# Fitting a nanobody to the universal stress protein UspA

The surface covered by this nanobody was a helical face and a neighbouring strand of UspA, a universal stress protein from Methanomicrobia. It offered exposed methionines and aromatic rings, with charged side chains around them.

The target, possibly one domain of the protein: MTVALTGQEGKTLGFLLRGRLTEADYTEVLLPALDAAIDQHEEIRVLLQVKDFEGWTVGGAWEDLTNWPKWRQIERMAVVTDESWDTVMTWMMKVFAGLTDMDLQFFREERLAEAWDWLHRPEA

The starting nanobody: QVQLQESGGGLVQAGGSLRLSCTTSGLGLSVIMASWFRQAPGEEREFVGAIDKSGGSTDYADSVKGRFTISRDNAKNTFYLQMNSLKTEDTAVYYCAALVSPGRDEGVFQLYWGQGTQVTVSS

Modelled complex:
């Protein structure tokens, strides 16, 4: 699995997630990167571009991911993918849908520019 | 304006069964995924299960597999959570959530939440 920062402008960060997301990917790469951005900006906005999605590895760290307290500091999240929506959306809902204060939207890859635009809009 | 309304919560004895309903309303709805979550006192909100647009694909948390079943009735715009073999650990507020494209724009979808319904399992 590859997790890479694809862009950053102010408090808005983009990531590319490719392949099978492992426990190491989210505990050692994704969450620490988000944590560092939150330390700098307090509240952030995130774009997750998902490609070649091969599923999710659930293990002992799953509870740590879903209960990570700093999810509440992500005020908006855009998920961008052309993969099987059922699988990607289920995974994202398992992680993020318990966060009632986060604005969460899903975009097809052809709408990537709209996703970035939505993330940069002022509140309201 | 998309609205989700849960019903069917209540008090039930351990080992019993309960069926929750979630009715959706709104102009031009296309619900592509519906799910159930629960939140026990002092805990974070926990995923229970999800069902896709066709009803052919379901997913469940390990803690409820084999005991809970999600279904949908598209003619009634209603989703169900059938809960069997209930345990005291199942006591929580249960929330319905739906991923919706209100204008049938298959390129953008938004998440909506219901208000929650209490389920209490007594021993």
């Amino acid at each position: 699995m590859t997790v890479a920062l694809t862009g950053q402008e102010g408090k808005t960060l983009g990531f590319l997630l490719r392949g099978r997301l492992t426990e190491a990917d989210y505990t050692e790469v994704l969450l620490p990167a988000l944590d560092a951005a939150i330390d700098q900006h307090e509240e952030i906005r995130v774009l997750l571009q998902v490609k070649d999605f091969e599923g999710w590895t659930v293990g002992g760290a799953w509870e740590d991911l879903t209960n990570w307290p700093k999810w509440r500091q992500i005020e908006r999240m855009a998920v961008v993918t052309d993969e099987s929506w059922d699988t990607v959306m289920t995974w994202m809902m398992k992680v993020f849908a318990g966060l009632t204060d986060m604005d969460l939207q899903f975009f097809r890859e052809e709408r990537l520019a709209e996703a970035w635009d939505w993330l940069h809009r002022p509140e309201a | 304006q998309v609205q989700l309304q849960e019903s069917g919560g209540g008090l039930v004895q351990a080992g019993g069964s309960l069926r929750l309903s979630c009715t959706t309303s709104g102009l031009g709805l296309s619900v592509i995924m519906a799910s159930w979550f629960r939140q026990a006192p002092g805990e974070e909100r926990e995923f229970v299960g999800a069902i896709d647009k066709s009803g052919g694909s379901t997913d469940y948390a390990d803690s409820v597999k084999g005991r809970f079943t999600i279904s949908r009735d598209n003619a009634k715009n209603t989703f169900y959570l059938q809960m069997n073999s209930l345990k005291t650990e199942d006591t929580a507020v249960y929330y319905c959530a739906a991923l919706v494209s209100p204008g049938r724009d298959e390129g953008v979808f938004q998440l909506y939440w219901g208000q929650g319904t209490q389920v209490t399992v007594s021993s």

Residues are numbered sequentially along each chain, not by an antibody scheme. The structures and all effects on binding came from prediction, so they are plausible estimates rather than measurements. Each mutant was built on the best design so far, the working design, and compared with it.

## 1. Binder position 110

With arginine in place of Gln110 in CDR3, the mutant ranked higher and became the working design. Glutamine had only grazed target Leu104 and Gln105, whereas the longer arginine lay against Gln105. That closer fit may have outweighed the contacts lost elsewhere, with target Met93 and Gly98.

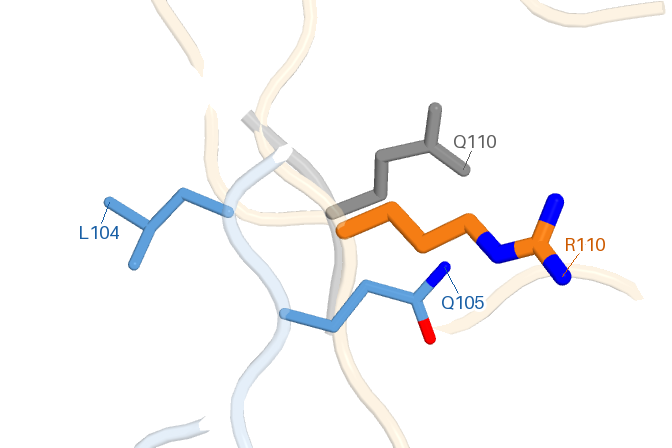
Arginine in place of Gln110 near target Leu104 and Gln105, with the old side chain gray, the new one orange and target residues blue, as in all close-ups. Only one of the repeated predictions is pictured each time, with dashes for its possible hydrogen bonds; the text goes by what most predictions agree on, which may be fewer bonds.

## 2. Binder positions 57, 99 and 108

Tyrosine in place of Ser57, methionine in place of Leu99 and tyrosine in place of Val108 together ranked far lower. Ser57 in CDR2 had skimmed target Asp86. In CDR3, Leu99 had rested on target Met89 and Phe106, and Val108 on Phe107. The mutant could not be placed reliably, so the added bulk was only a suspect.

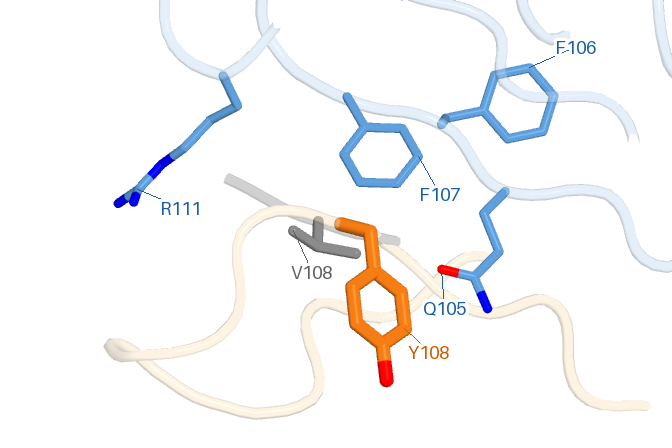
Tyrosine in place of Val108, beside target Gln105, Phe106, Phe107 and Arg111.

## 3. Binder position 108

Proline in place of Val108 came out about level, and valine stayed. Both small nonpolar residues touched target Phe107. Around them the loop traded partners: binder Glu106 took over from Asp105 in pairing with target Arg111, and binder Phe109 leaned onto target Phe106, while Gly107 lost its backbone hydrogen bond to target Arg108. Gains and losses apparently balanced.

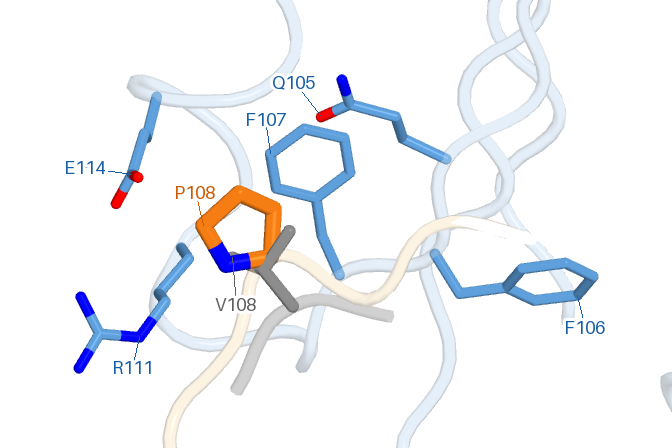
Proline in place of Val108, with target Phe106, Phe107 and Arg111.

## 4. Binder position 35

Alanine in place of Ser35 in CDR1 left predicted affinity essentially unchanged and was not kept. Either side chain only brushed target Met93, suggesting that the serine hydroxyl contributed little to the interface.

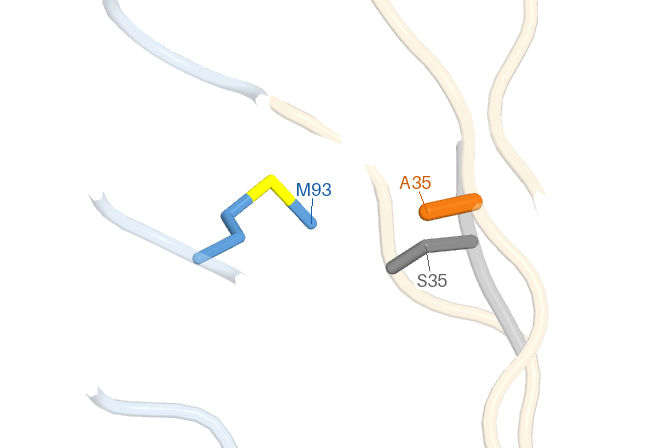
Alanine in place of Ser35, next to target Met93.

## 5. Binder position 32

The mutant with arginine in place of Ile32 came out far ahead in the prediction and became the working design. Isoleucine had offered a purely nonpolar contact with target Trp85. Arginine formed a salt bridge with target Asp86 while lying along Met89. Its charged tip and hydrocarbon stem plausibly suited a spot where an acid adjoined a greasy patch. The binder's framework also gained contacts, including a salt bridge from Arg45 to target Asp101.

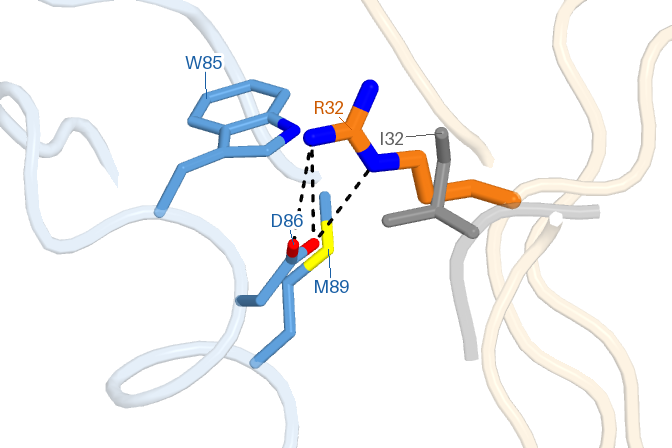
Arginine in place of Ile32, among target Trp85, Asp86 and Met89.

## 6. Binder positions 32, 105 and 107

Methionine in place of Arg32, glutamine in place of Asp105 and aspartate in place of Gly107 gave a lower predicted affinity. Met32 covered target Trp85 and Met89 but could not pair with Asp86. Gln105 gave up the salt bridge to target Arg111, although Asp107 supplied a replacement. The missing charge at 32 was a likely cost, but it was not tested apart from the other mutations.

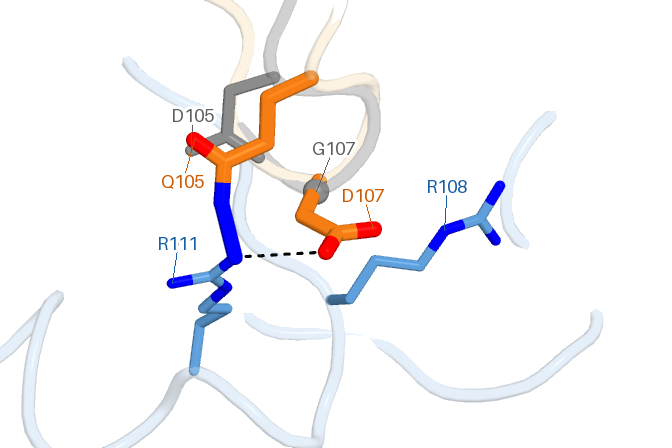
Aspartate in place of Gly107 and glutamine in place of Asp105, near target Arg108 and Arg111.

## 7. Binder positions 32, 35 and 106

A mutant carrying tryptophan in place of Arg32, histidine in place of Ser35 and proline in place of Glu106 fell far behind in the prediction. Trp32 still met target Met89, but offered Asp86 a neutral hydrogen bond instead of a salt bridge. His35 reached target Met93, position 106 remained peripheral, and binder Phe109 lost touch with target Met89. Losing arginine may again have mattered, as may stiffening CDR3 with proline.

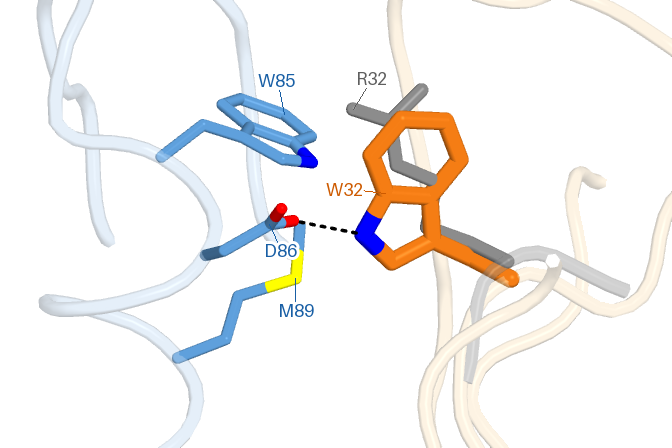
Tryptophan in place of Arg32, with target Trp85, Asp86 and Met89.

## 8. Binder positions 59, 110 and 111

With asparagine in place of Asp59, aspartate in place of Arg110 and aspartate in place of Leu111, predicted affinity was far lower. No dependable binding arrangement emerged. In the working design, Asp59 had paired with target Lys94 and Arg110 with target Asp103, while Leu111 had nestled against target Met93 and Leu104. Removing one charge, reversing another and putting an acid on a hydrophobic patch could each have hurt.

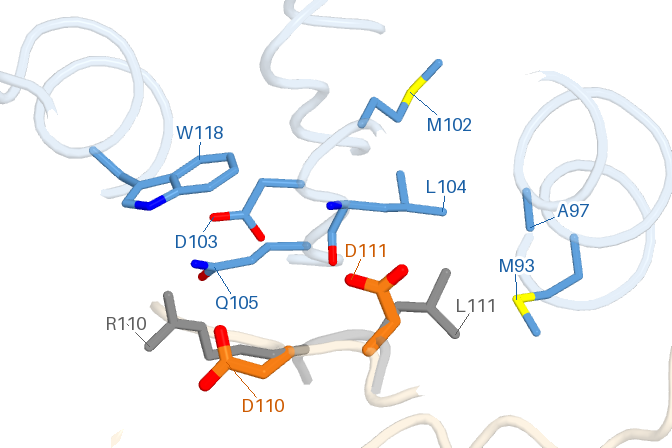
Aspartates in place of Arg110 and Leu111, laid onto the earlier design's pose near target Met93, Asp103, Leu104 and Gln105.

## 9. Binder positions 33, 107 and 108

Tyrosine in place of Met33, isoleucine in place of Gly107 and tryptophan in place of Val108 ranked far lower. Met33 had sat on target Met89 and Thr90, Gly107 had bonded to the backbone of target Arg108, and Val108 had touched target Phe107. All the replacements were larger, so crowding was conceivable, but the mutant's position was too uncertain to show it.

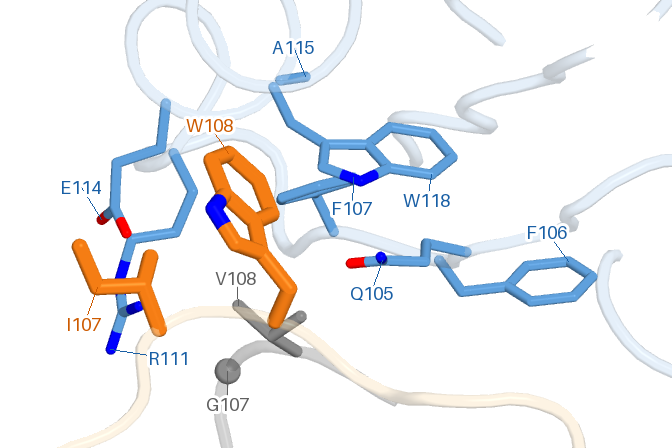
Tryptophan in place of Val108 and isoleucine in place of Gly107, laid onto the earlier design's pose near target Phe106, Phe107 and Arg111.

## 10. Binder positions 33, 99 and 107

Threonine in place of Met33, phenylalanine in place of Leu99 and glutamine in place of Gly107 came out ahead in the prediction, and all entered the working design. Thr33 kept the contact with target Met89 and added hydrogen bonds to Asp86, which methionine's side chain could not donate. Phe99 retained leucine's hold on target Met89, Met93 and Phe106 and extended it to Leu104. Gln107 preserved the backbone bond and lay along target Arg108, Glu110 and Arg111. Any of these might have offset the lost bridge between binder Arg45 and target Asp101.

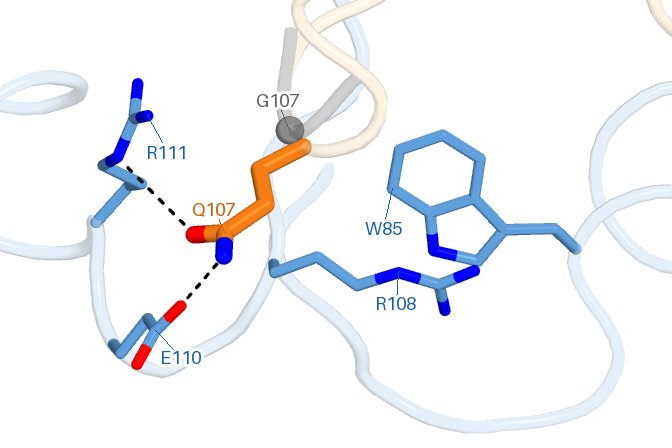
Glutamine in place of Gly107, near target Arg108, Glu110 and Arg111.

## 11. Binder position 110

Predicted affinity was lower with tyrosine in place of Arg110, so arginine stayed. The ring still rested against target Gln105, but the salt bridge to target Asp103 was gone. In this setting, aromatic contact seemed a poor substitute for the charge pair.

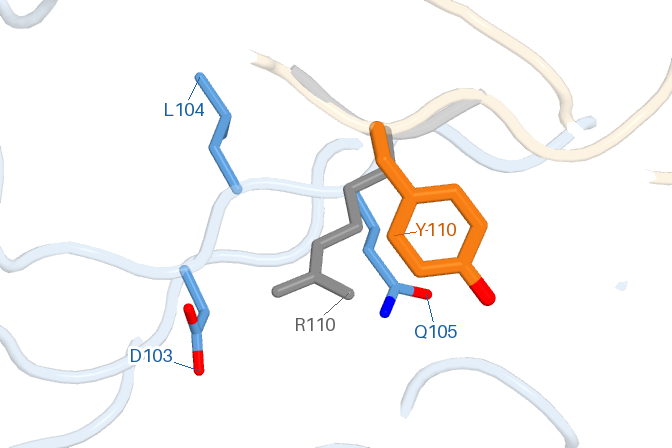
Tyrosine in place of Arg110, beside target Asp103, Leu104 and Gln105.

## 12. Binder positions 59, 107 and 110

Glutamate in place of Asp59, aspartate in place of Gln107 and proline in place of Arg110 ranked higher, giving a new working design. Glu59 held the same contacts with target Thr90 and Lys94, salt bridge included. Asp107 kept the backbone bond and added salt bridges to target Arg108 and Arg111. Pro110 touched target Gln105 but, like tyrosine, could not pair with Asp103. Its ring might have compensated by steadying the loop, though no mutation could be credited alone.

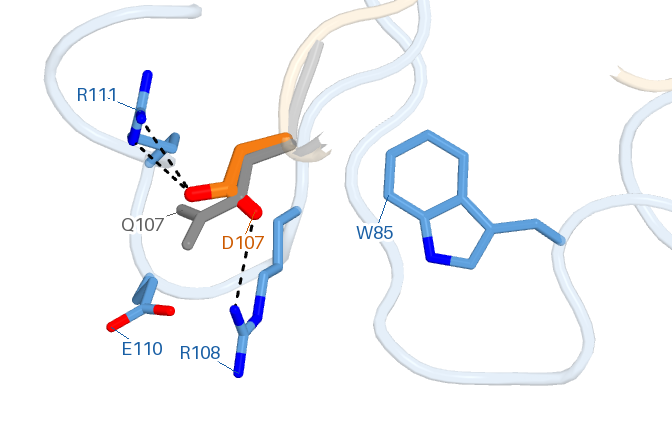
Aspartate in place of Gln107, near target Arg108, Glu110 and Arg111.

## 13. Binder position 108

Isoleucine in place of Val108 ranked about the same, and valine was retained. The extra carbon found no new partner, since both residues simply met target Phe107. As with proline, a modest nonpolar side chain seemed sufficient.

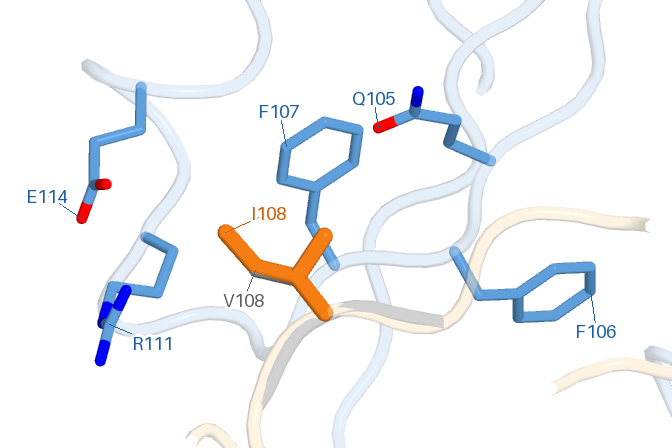
Isoleucine in place of Val108, with target Gln105, Phe106 and Phe107.

## 14. Binder position 109

With proline in place of Phe109, the mutant came out far behind in the prediction. Phenylalanine had covered target Trp85 and Met89 while its backbone bonded to target Phe106. Proline touched all of them, but the bond vanished, probably because proline has no amide hydrogen to donate. Binder Thr33 and Asp52 also loosened their hold on target Asp86.

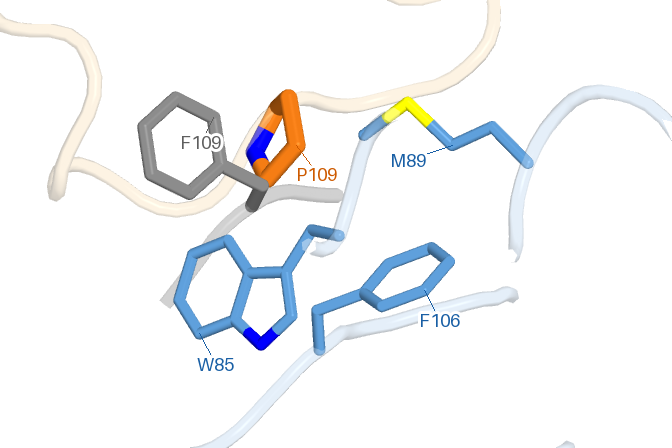
Proline in place of Phe109, among target Trp85, Met89 and Phe106.

## 15. Binder position 109

Isoleucine in place of Phe109 ranked lower. It kept the backbone bond to target Phe106 and the contact with Trp85, but no longer reached Met89. Binder Asp107 also lost its bridge to target Arg108, which now lay near the like charge of binder Arg32. The milder loss compared with proline suggested that both the backbone bond and the broad ring counted.

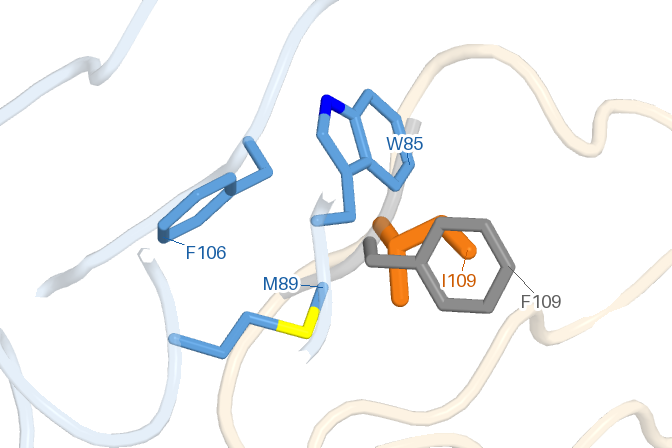
Isoleucine in place of Phe109, among target Trp85, Met89 and Phe106.

## 16. Binder position 107

Glycine in place of Asp107 came out roughly even in the prediction, and aspartate stayed. The salt bridges to target Arg108 and Arg111 disappeared, while the backbone bond to Arg108 survived. Those bridges were apparently worth little, or were offset by shifts such as binder Arg45 regaining target Asp101. This cast doubt on Asp107 as the source of the gain in mutant 12.

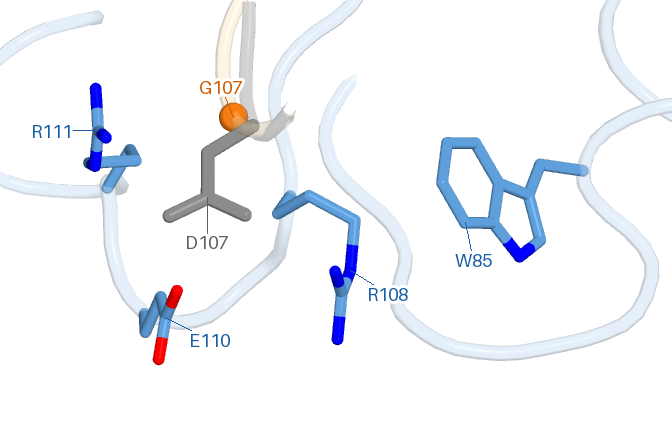
Glycine in place of Asp107, near target Arg108, Glu110 and Arg111.

## 17. Binder positions 33, 52 and 99

Glycine in place of Thr33, glutamate in place of Asp52 and histidine in place of Phe99 gave a far lower predicted affinity. Gly33 made no lasting contact, forfeiting the hydrogen bonds to target Asp86, and Glu52 brought its negative charge close to that same acid. His99 lost target Leu104 and set a more polar ring against Met89, Met93 and Phe106. Each was a plausible contributor.

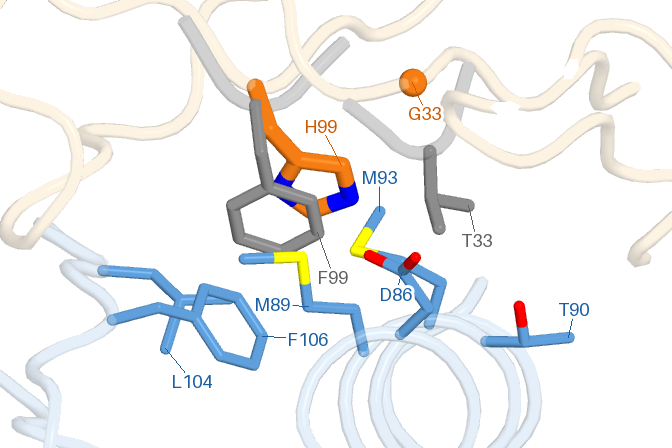
Histidine in place of Phe99 and glycine in place of Thr33, with target Asp86, Met89, Met93, Leu104 and Phe106.

## The design and the surface it covered

The best design overall was mutant 12, which ranked far higher than the start and had a confidently predicted interface. It carried the mutations to Arg32, Thr33, Glu59, Phe99, Asp107 and Pro110.

Its sequence: QVQLQESGGGLVQAGGSLRLSCTTSGLGLSVRTASWFRQAPGEEREFVGAIDKSGGSTEYADSVKGRFTISRDNAKNTFYLQMNSLKTEDTAVYYCAAFVSPGRDEDVFPLYWGQGTQVTVSS

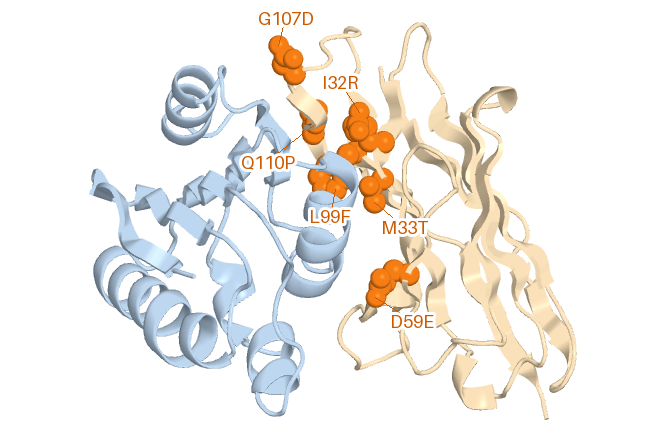
The whole final complex, with the target pale blue, the binder pale orange and side chains that differ from the start as orange spheres.

The predictions favored a binder that met target Asp86 with a positive charge and hydrogen bond donors. Arginine at binder position 32 was the clearest single gain, and threonine at 33 joined it as part of a group. The target's hydrophobic patch of Trp85, Met89, Met93, Leu104 and Phe106 suited phenylalanine at binder position 109 and, on less direct evidence, at 99, with leucine at 111 alongside.

Along the target strand, the favored designs had backbone hydrogen bonds from binder positions 107, 109 and 111 to target Arg108, Phe106 and Leu104. Position 108 accepted valine, isoleucine or proline, and 107 did as well with glycine as with aspartate. At 110, arginine ranked above glutamine and tyrosine, while proline advanced only with other mutations. An acid at 59 remained paired with target Lys94.

The predictions argued most directly against proline or a smaller aliphatic side chain at binder position 109. Less certainly, because the mutations came in groups, they disfavored removing the charge at 32, large aromatics at 108, a longer acid beside target Asp86, and polar or charged residues on the hydrophobic patch.